# Reading a minibinder's interface with a ubiquitin-like domain protein

The starting design is a 72-residue minibinder with helical and strand segments, and the modelling finds no definite way for it to sit on its target. That target is a ubiquitin-like domain-containing protein from Panagrolaimus, possibly just one domain of it.

Target sequence: MTGDRPMAIGREAADLVFLEVHRYKNRFFVSVHKDSTVSDVKNMLNSVIDAEGKRMELFRQYGSHEKHSKLNDKSALTTCGFQPDNATPDRPAVVVLTFNDEDPLHVINKHRP

Starting binder: SSEIEYYILVPKTEESKDEEGALKIARKFYEKLVKKYEDDPDVSIDEDLLYNFNPDDDDEPYIFRVRLRVLR

Computed backbone of the complex, before any changes:
């Protein structure tokens, strides 16, 4: 038994990265293979979000809330810096979801609980 | 009170190509949410893991929804 710790979850977690996608008060947890692309993540999000023709963009959020970098559609998640050991179920990597030309700082700061 | 909705998206892969495999991943995440909030008296998880999935489309992930009620 790998124990009760989420990050030590068995073989299924070995190649998975876990993302917590933030938009205003909404949270989306995404479990995805580390070699998947940003485009694959967007496609998964489109399964639950009605974008209504808007352009979805994803930003990696770094330690403080003021540093974001836009994720390129063709990049593998590992190329974006996500790894199974830093994007775990217990501590998922935070990604900010914007539509069109929204500022990711406005998407997270205006509606923080 | 308010509700927080978490969506757990599990892609259809060799490891999670059937509902049982995908559910196993989703349940572990559900259990972590329970543990995360177990000591917060203002939060209750009103229901067990709810399923909403589309098995007919290989490009669609399995989708699980967990609702948390915040009693403030």
């Amino acid at each position: 038994m790998t124990g009760d710790r989420p990050m030590a979850i068995g073989r299924e977690a070995a190649d998975l990265v876990f993302l917590e996608v933030h938009r205003y008060k909404n949270r989306f947890f995404v479990s995805v293979h580390k070699d998947s692309t940003v485009s694959d993540v967007k496609n998964m999000l489109n399964s639950v979000i009605d974008a209504e023709g808007k352009r979805m963009e994803l930003f990696r959020q770094y330690g403080s809330h003021e540093k974001h970098s836009k994720l390129n559609d063709k990049s593998a998640l590992t190329t974006c810096g996500f790894q199974p050991d830093n994007a775990t179920p217990d501590r998922p990597a935070v990604v900010v979801l914007t539509f069109n030309d929204e500022d990711p700082l406005h998407v997270i700061n205006k509606h923080r609980p | 009170s308010s509700e927080i909705e978490y969506y757990i998206l599990v892609p259809k892969t060799e490891e999670s190509k059937d509902e049982e495999g995908a559910l196993k991943i989703a349940r572990k995440f559900y259990e972590k949410l329970v543990k995360k909030y177990e000591d917060d008296p203002d939060v209750s998880i009103d229901e067990d893991l709810l399923y909403n999935f589309n098995p007919d489309d290989d490009d669609e992930p399995y989708i699980f929804r967990v609702r948390l009620r915040v009693l403030r």

All structures and binding effects described here are computed predictions, not laboratory measurements. Each step alters the best design so far, called the reference, and is judged against it.

## The first strand and the loops

Q: What follows from Y7P/D58P, which puts prolines in the binder's first strand and in a loop?

A: The modelled interaction gets much stronger, and this design becomes the reference. The binder now has a defined position, with Pro7 against target Phe28 and Val48 and its backbone hydrogen-bonded to that of target Phe29. Binder Pro58 makes no lasting contact, though this step alone cannot divide the credit.

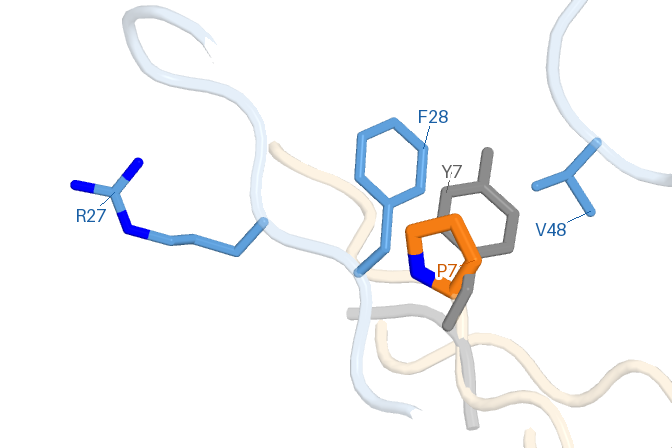
Y7P, with the old side chain in gray, the new one in orange, and target Arg27, Phe28 and Val48 in blue. In every panel, a dashed line is a polar contact in that particular model; the description keeps to bonds found in a majority of the models.

## The third strand and the target's helix

Q: How does the binder fare with P61E/I63Q, in a loop and the adjoining third strand?

A: Predicted affinity decreases sharply. In the reference, binder Pro61 rests on Met44 and Ser47 of a target helix, and binder Ile63 on that helix's Ser47 and Val48. With both made polar, no reliable pose remains, and either change could be responsible.

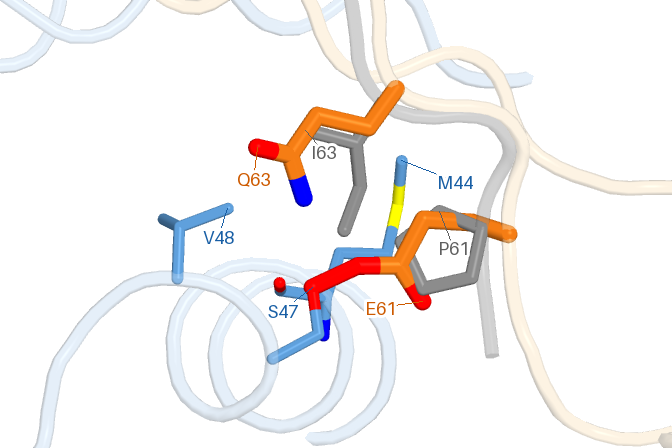
P61E/I63Q beside target Met44, Ser47 and Val48.

Q: And the single third-strand change I63R?

A: The modelled interaction is far weaker. Isoleucine's contact with target Ser47 and Val48 gives way to an uncertain placement of the whole binder. A long, charged arginine probably suits the nonpolar valine poorly.

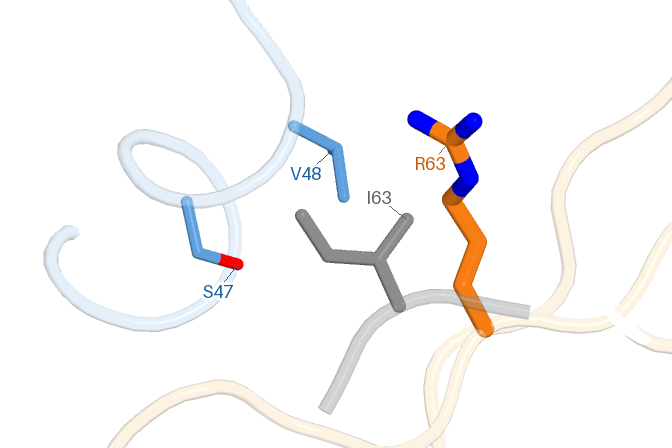
I63R with target Ser47 and Val48.

## Around the target's strands

Q: What does P11D do in the loop after the binder's first strand?

A: It greatly decreases predicted affinity. Binder Pro11 nestles against target Ser31, Val32 and Met44, whereas the aspartate variant has no settled position. Putting a charge by this largely nonpolar patch and loosening the loop are both plausible costs.

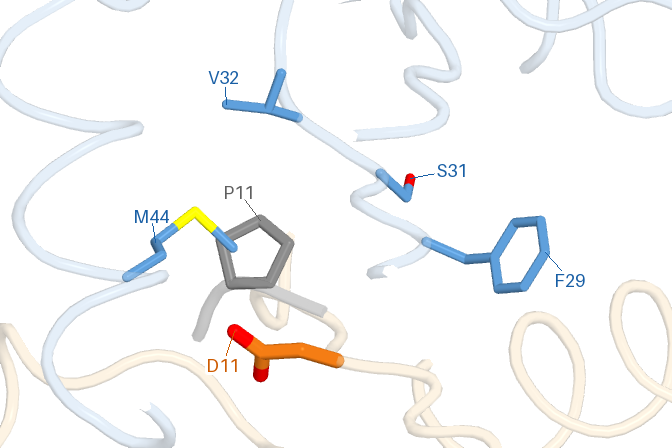
P11D laid onto the earlier design's pose, with target Phe29, Ser31, Val32 and Met44.

Q: I8V shortens a first-strand side chain by one carbon. What is the effect?

A: The modelled interaction gets much weaker. Binder Ile8 lies against target Phe29, and with valine the binder cannot be placed with confidence. Valine may be too short to meet the ring well.

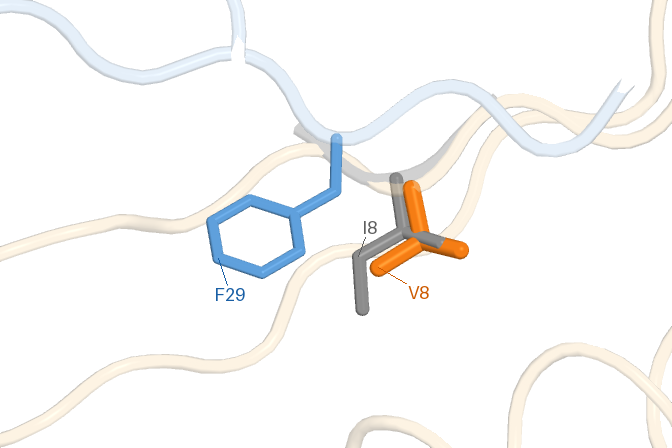
I8V next to target Phe29.

Q: What comes of F29I/I63M, in the binder's first helix and third strand?

A: Predicted affinity decreases steeply. Binder Phe29 spans target Phe18, Phe29, Val30, Ser31 and Pro92, while binder Ile63 meets target Ser47 and Val48. Both replacements are hydrophobic, yet the pose dissolves. Shape appears to matter, but the two effects cannot be separated.

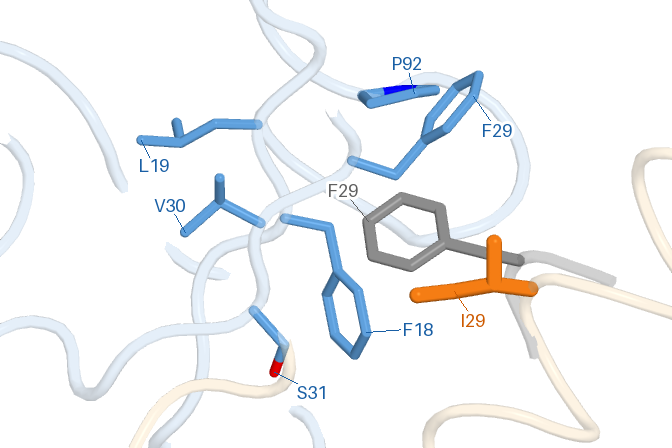
F29I laid onto the earlier design's pose, among target Phe18, Phe29, Val30, Ser31 and Pro92.

Q: What happens when P7Y restores the first strand's original tyrosine, leaving binder Pro58 in place?

A: The modelled interaction becomes far weaker. Tyr7 keeps the contact with target Phe28 and the backbone bond to target Phe29, but loses target Val48. The binder shifts: its Tyr7 and Glu5 gain backbone hydrogen bonds to target Arg27, its Pro11 leaves target Val32, and its Ile25 leaves target Leu16 and Phe18. This isolates the value of Pro7 and suggests that the added bonds do not repay the lost packing.

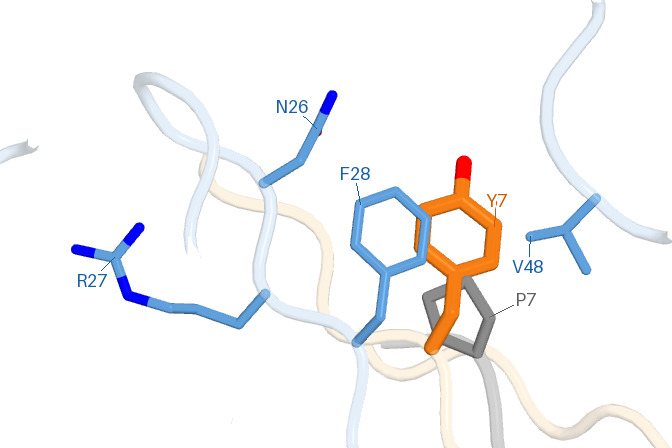
P7Y with target Asn26, Arg27, Phe28 and Val48.

Q: K28L swaps lysine for leucine in the binder's first helix. How does it compare?

A: Predicted affinity increases, and the change joins the reference. Both side chains touch target Phe18 and Pro89, so the likely gain is a better chemical match, with an uncharged hydrocarbon against nonpolar rings. Elsewhere, binder Ile63 loses touch with target Ser47.

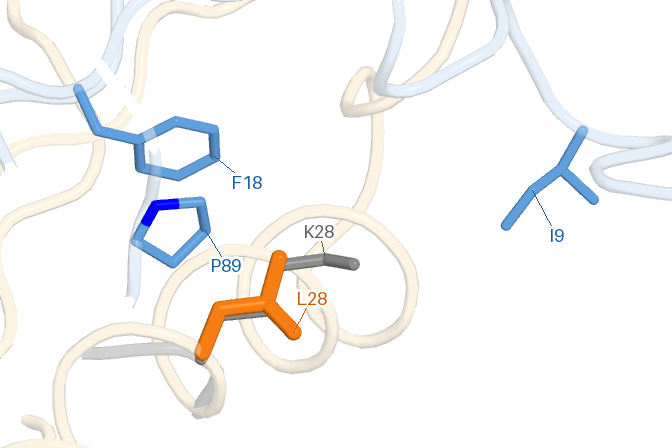
K28L near target Ile9, Phe18 and Pro89.

## The binder's strands

Q: What about I8L, which replaces a first-strand isoleucine with its isomer?

A: A large decrease in predicted affinity follows. Where Ile8 sits on target Phe29, leucine leaves the binder without a dependable pose. Taken with valine, this suggests that the position needs both isoleucine's length and its branch near the backbone, a feature that favors strands.

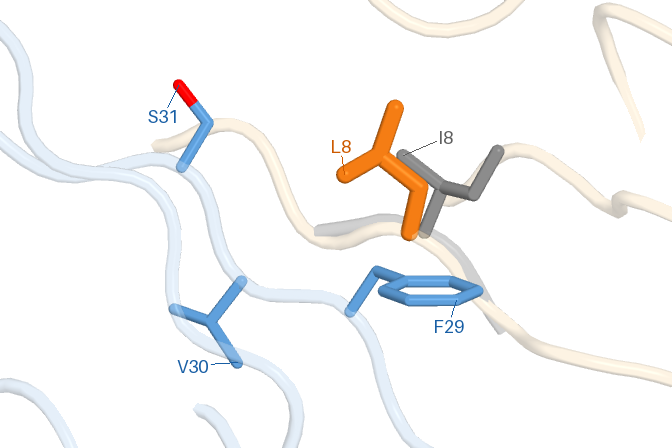
I8L alongside target Phe29, Val30 and Ser31.

Q: Where does Y6R/E60L, in the first strand and a loop, leave the design?

A: The modelled interaction gets weaker. Like tyrosine, binder Arg6 lies against target Arg27 and Phe29, and it adds a hydrogen bond to the backbone of target Lys25. Binder position 60 only grazes target Ser47 either way, and binder Pro7 loses target Val48. A positive charge beside target Arg27 may be unfavorable, but neither change is tested alone.

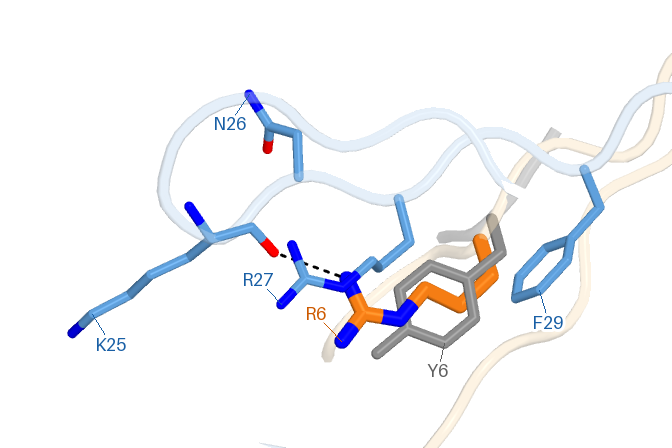
Y6R with target Lys25, Asn26, Arg27 and Phe29.

Q: L9I/L28I turns leucines in the first strand and first helix into isoleucines. What results?

A: Predicted affinity decreases greatly. In the reference, binder Leu9 forms backbone hydrogen bonds with target Phe29 and Ser31 and tucks among target Val30, Met44, Leu45 and Val48, while binder Leu28 covers target Phe18 and Pro89. The variant finds no clear placement. Moving the branch point could spoil either fit.

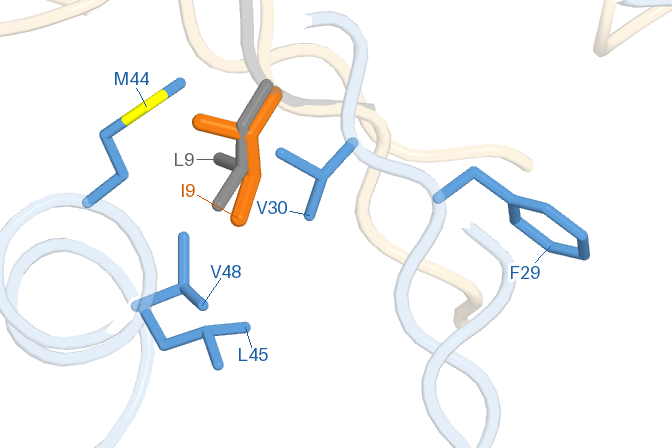
L9I amid target Phe29, Val30, Met44, Leu45 and Val48.

Q: How does the third strand take I63L?

A: The modelled interaction gets much weaker. Leucine touches target Val48 as isoleucine does, but binder Pro7 loses its own contact with that valine. The two binder residues may need to fit around it together, although the contacts hardly explain so large an effect.

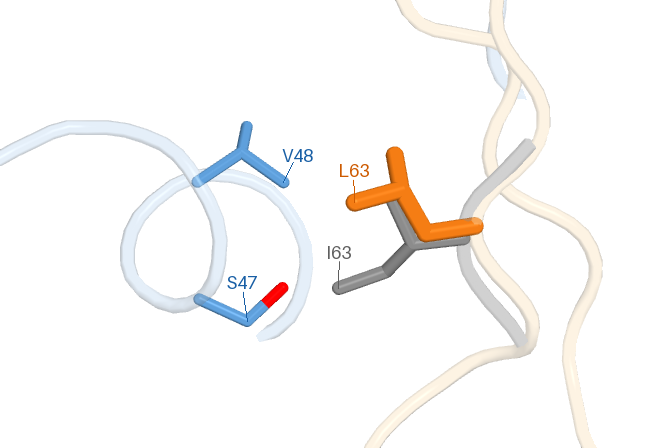
I63L by target Ser47 and Val48.

Q: What does P7L bring to the first strand?

A: It brings a steep decrease in predicted affinity. Leu7 retains the contact with target Phe28 and the backbone bond to target Phe29, adds a backbone bond to target Arg27, and gives up target Val48. Tyrosine makes the same trade, so proline's compact ring seems especially suited to this spot.

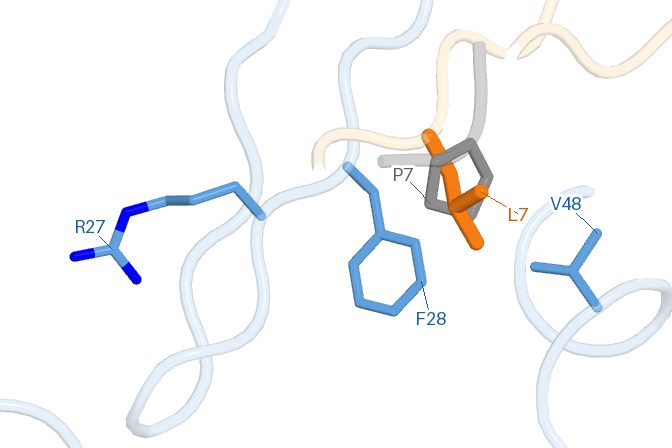
P7L with target Arg27, Phe28 and Val48.

Q: And Y6S, one position earlier?

A: Here the modelled interaction is much weaker. Serine still reaches target Phe29 but no longer target Arg27, while binder Ile63 regains target Ser47. A large side chain that spans target Arg27 and Phe29 probably helps, which would fit the milder loss in the arginine variant.

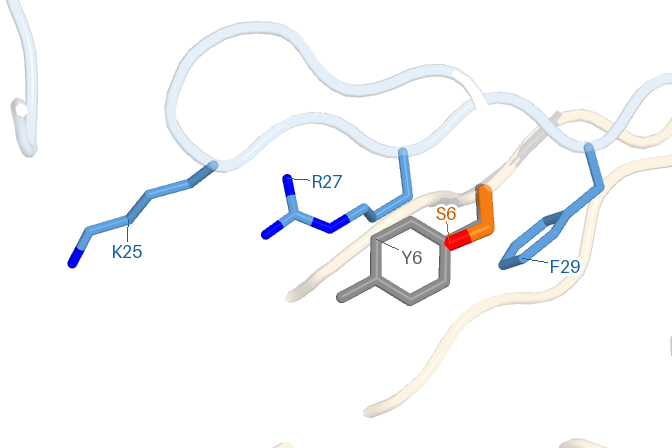
Y6S near target Lys25, Arg27 and Phe29.

## The first helix and the loop before it

Q: What is the effect of F29P in the binder's first helix?

A: Predicted affinity decreases by a wide margin. Of the phenylalanine's partners, proline keeps only target Phe29, losing target Phe18, Val30, Ser31 and Pro92. Binder Ile63 picks up target Ser47. Losing the broad aromatic surface is the likely cost, and proline may also distort the helix.

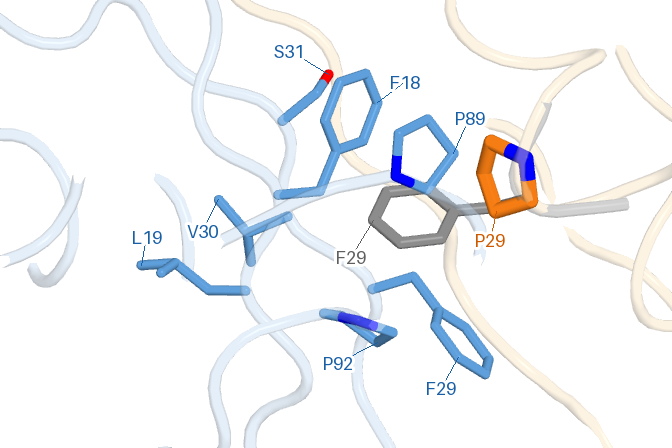
F29P among target Phe18, Phe29, Val30, Ser31 and Pro92.

Q: P11W puts tryptophan in the binder's loop. How does the design respond?

A: Its modelled interaction gets far weaker. Proline fits against target Ser31, Val32 and Met44, but with tryptophan no convincing pose emerges. As aspartate does similar damage, the site probably calls for proline's small, rigid shape, beyond any preference for nonpolar groups.

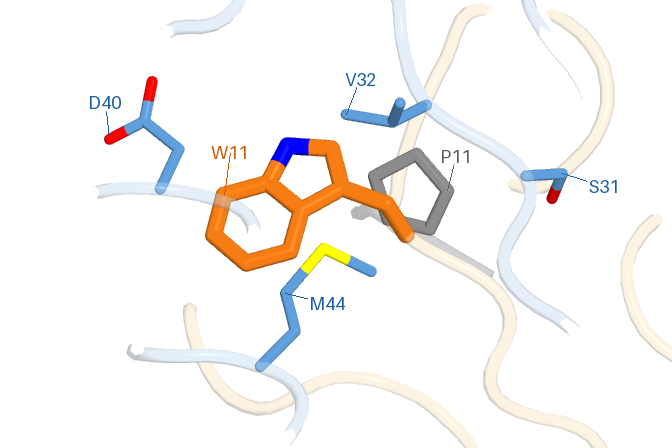
P11W with target Ser31, Val32, Asp40 and Met44.

Q: K32Y puts tyrosine in the binder's first helix. What follows?

A: The modelled interaction gets stronger, making this the new reference. Binder Lys32 forms a salt bridge with target Glu20 and touches target Pro89, Asp90 and Pro92. Tyrosine hydrogen-bonds to that glutamate, keeps target Asp90 and Pro92, and exchanges target Pro89 for target Phe29. Binder Lys36 takes over the salt bridge, while binder Pro11 loses target Ser31. The gain plausibly comes from adding aromatic packing while the charge pairing survives.

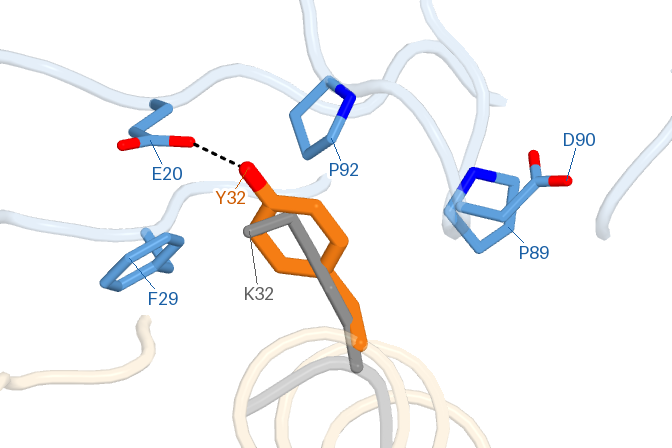
K32Y with target Glu20, Phe29, Pro89, Asp90 and Pro92.

Q: What does the loop change P11F do in this reference?

A: Predicted affinity decreases sharply. Binder Pro11 contacts target Val32 and Met44, whereas phenylalanine finds no consistent partner. The binder moves, separating its Pro7 from target Val48, its Tyr32 from target Phe29 and its Tyr37 from target Pro113. This loop position apparently helps seat distant parts of the interface too.

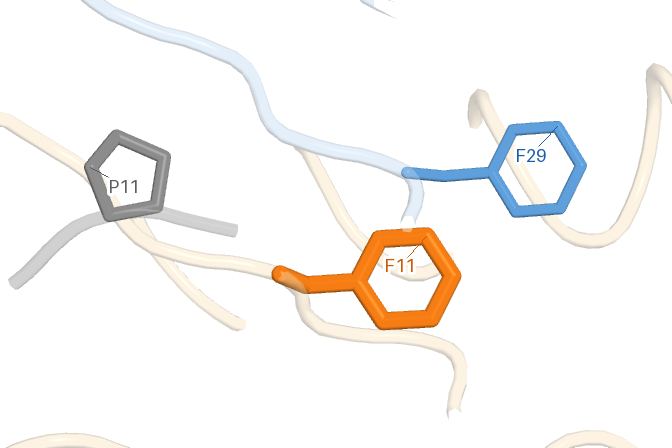
P11F with target Phe29, the old binder laid onto the new pose.

Q: E20K reverses a charge in the binder's first helix. What happens?

A: Predicted affinity is essentially unchanged, and the reference keeps its glutamate. Neither side chain at binder position 20 makes sustained contact with the target, which probably explains the indifference.

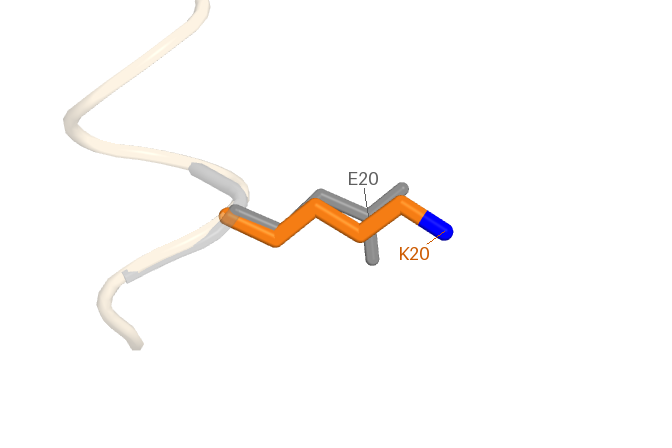
E20K, with no target residue close enough to be drawn.

## The whole interface

The best design overall carries Y7P/K28L/K32Y/D58P, and its modelled interaction is far stronger than that of the starting design.

Its sequence: SSEIEYPILVPKTEESKDEEGALKIARLFYEYLVKKYEDDPDVSIDEDLLYNFNPDDPDEPYIFRVRLRVLR

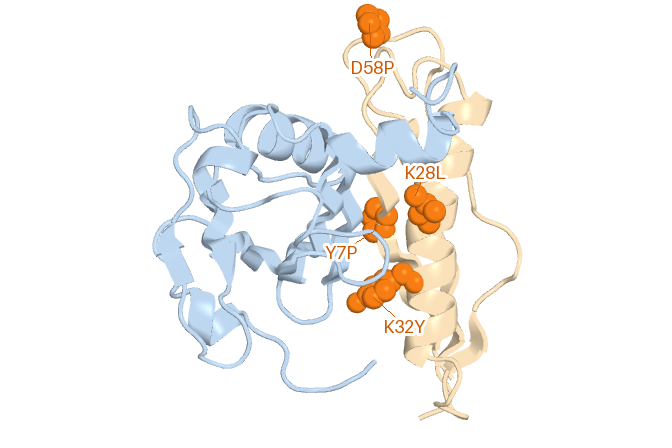
The whole final complex, with the target in pale blue, the binder in pale orange, and side chains that differ from the start as orange spheres.

The predictions favor a binder whose first strand pairs with the target's backbone at Phe29 and Ser31 and surrounds that pairing with closely fitting side chains. Binder Tyr6 supplies a large surface for target Arg27 and Phe29, binder Pro7 a compact ring for target Phe28 and Val48, and binder Ile8 a particular branched shape for target Phe29. Binder Leu9 reaches the hydrophobic patch between the target's strand and helix. Around it, binder Pro11, Pro61 and Ile63 lay compact nonpolar groups against that helix. Leu9 and Pro61 are changed only alongside other residues, so their individual importance is less certain.

On the binder's first helix, the predictions favor nonpolar Leu28 against target Phe18 and Pro89, aromatic Phe29 across the target's strands, and Tyr32 to combine ring packing with a hydrogen bond to target Glu20, whose charge is met by binder Lys36.

They disfavor charge or bulk in place of binder Pro11, larger residues in place of Pro7, arginine at position 63, and the loss of the aromatic ring at position 6 or 29. Even close relatives of binder Ile8 and Ile63 greatly decrease predicted affinity. In these models, the target rewards precise nonpolar fit, and an extra hydrogen bond does not make up for losing it.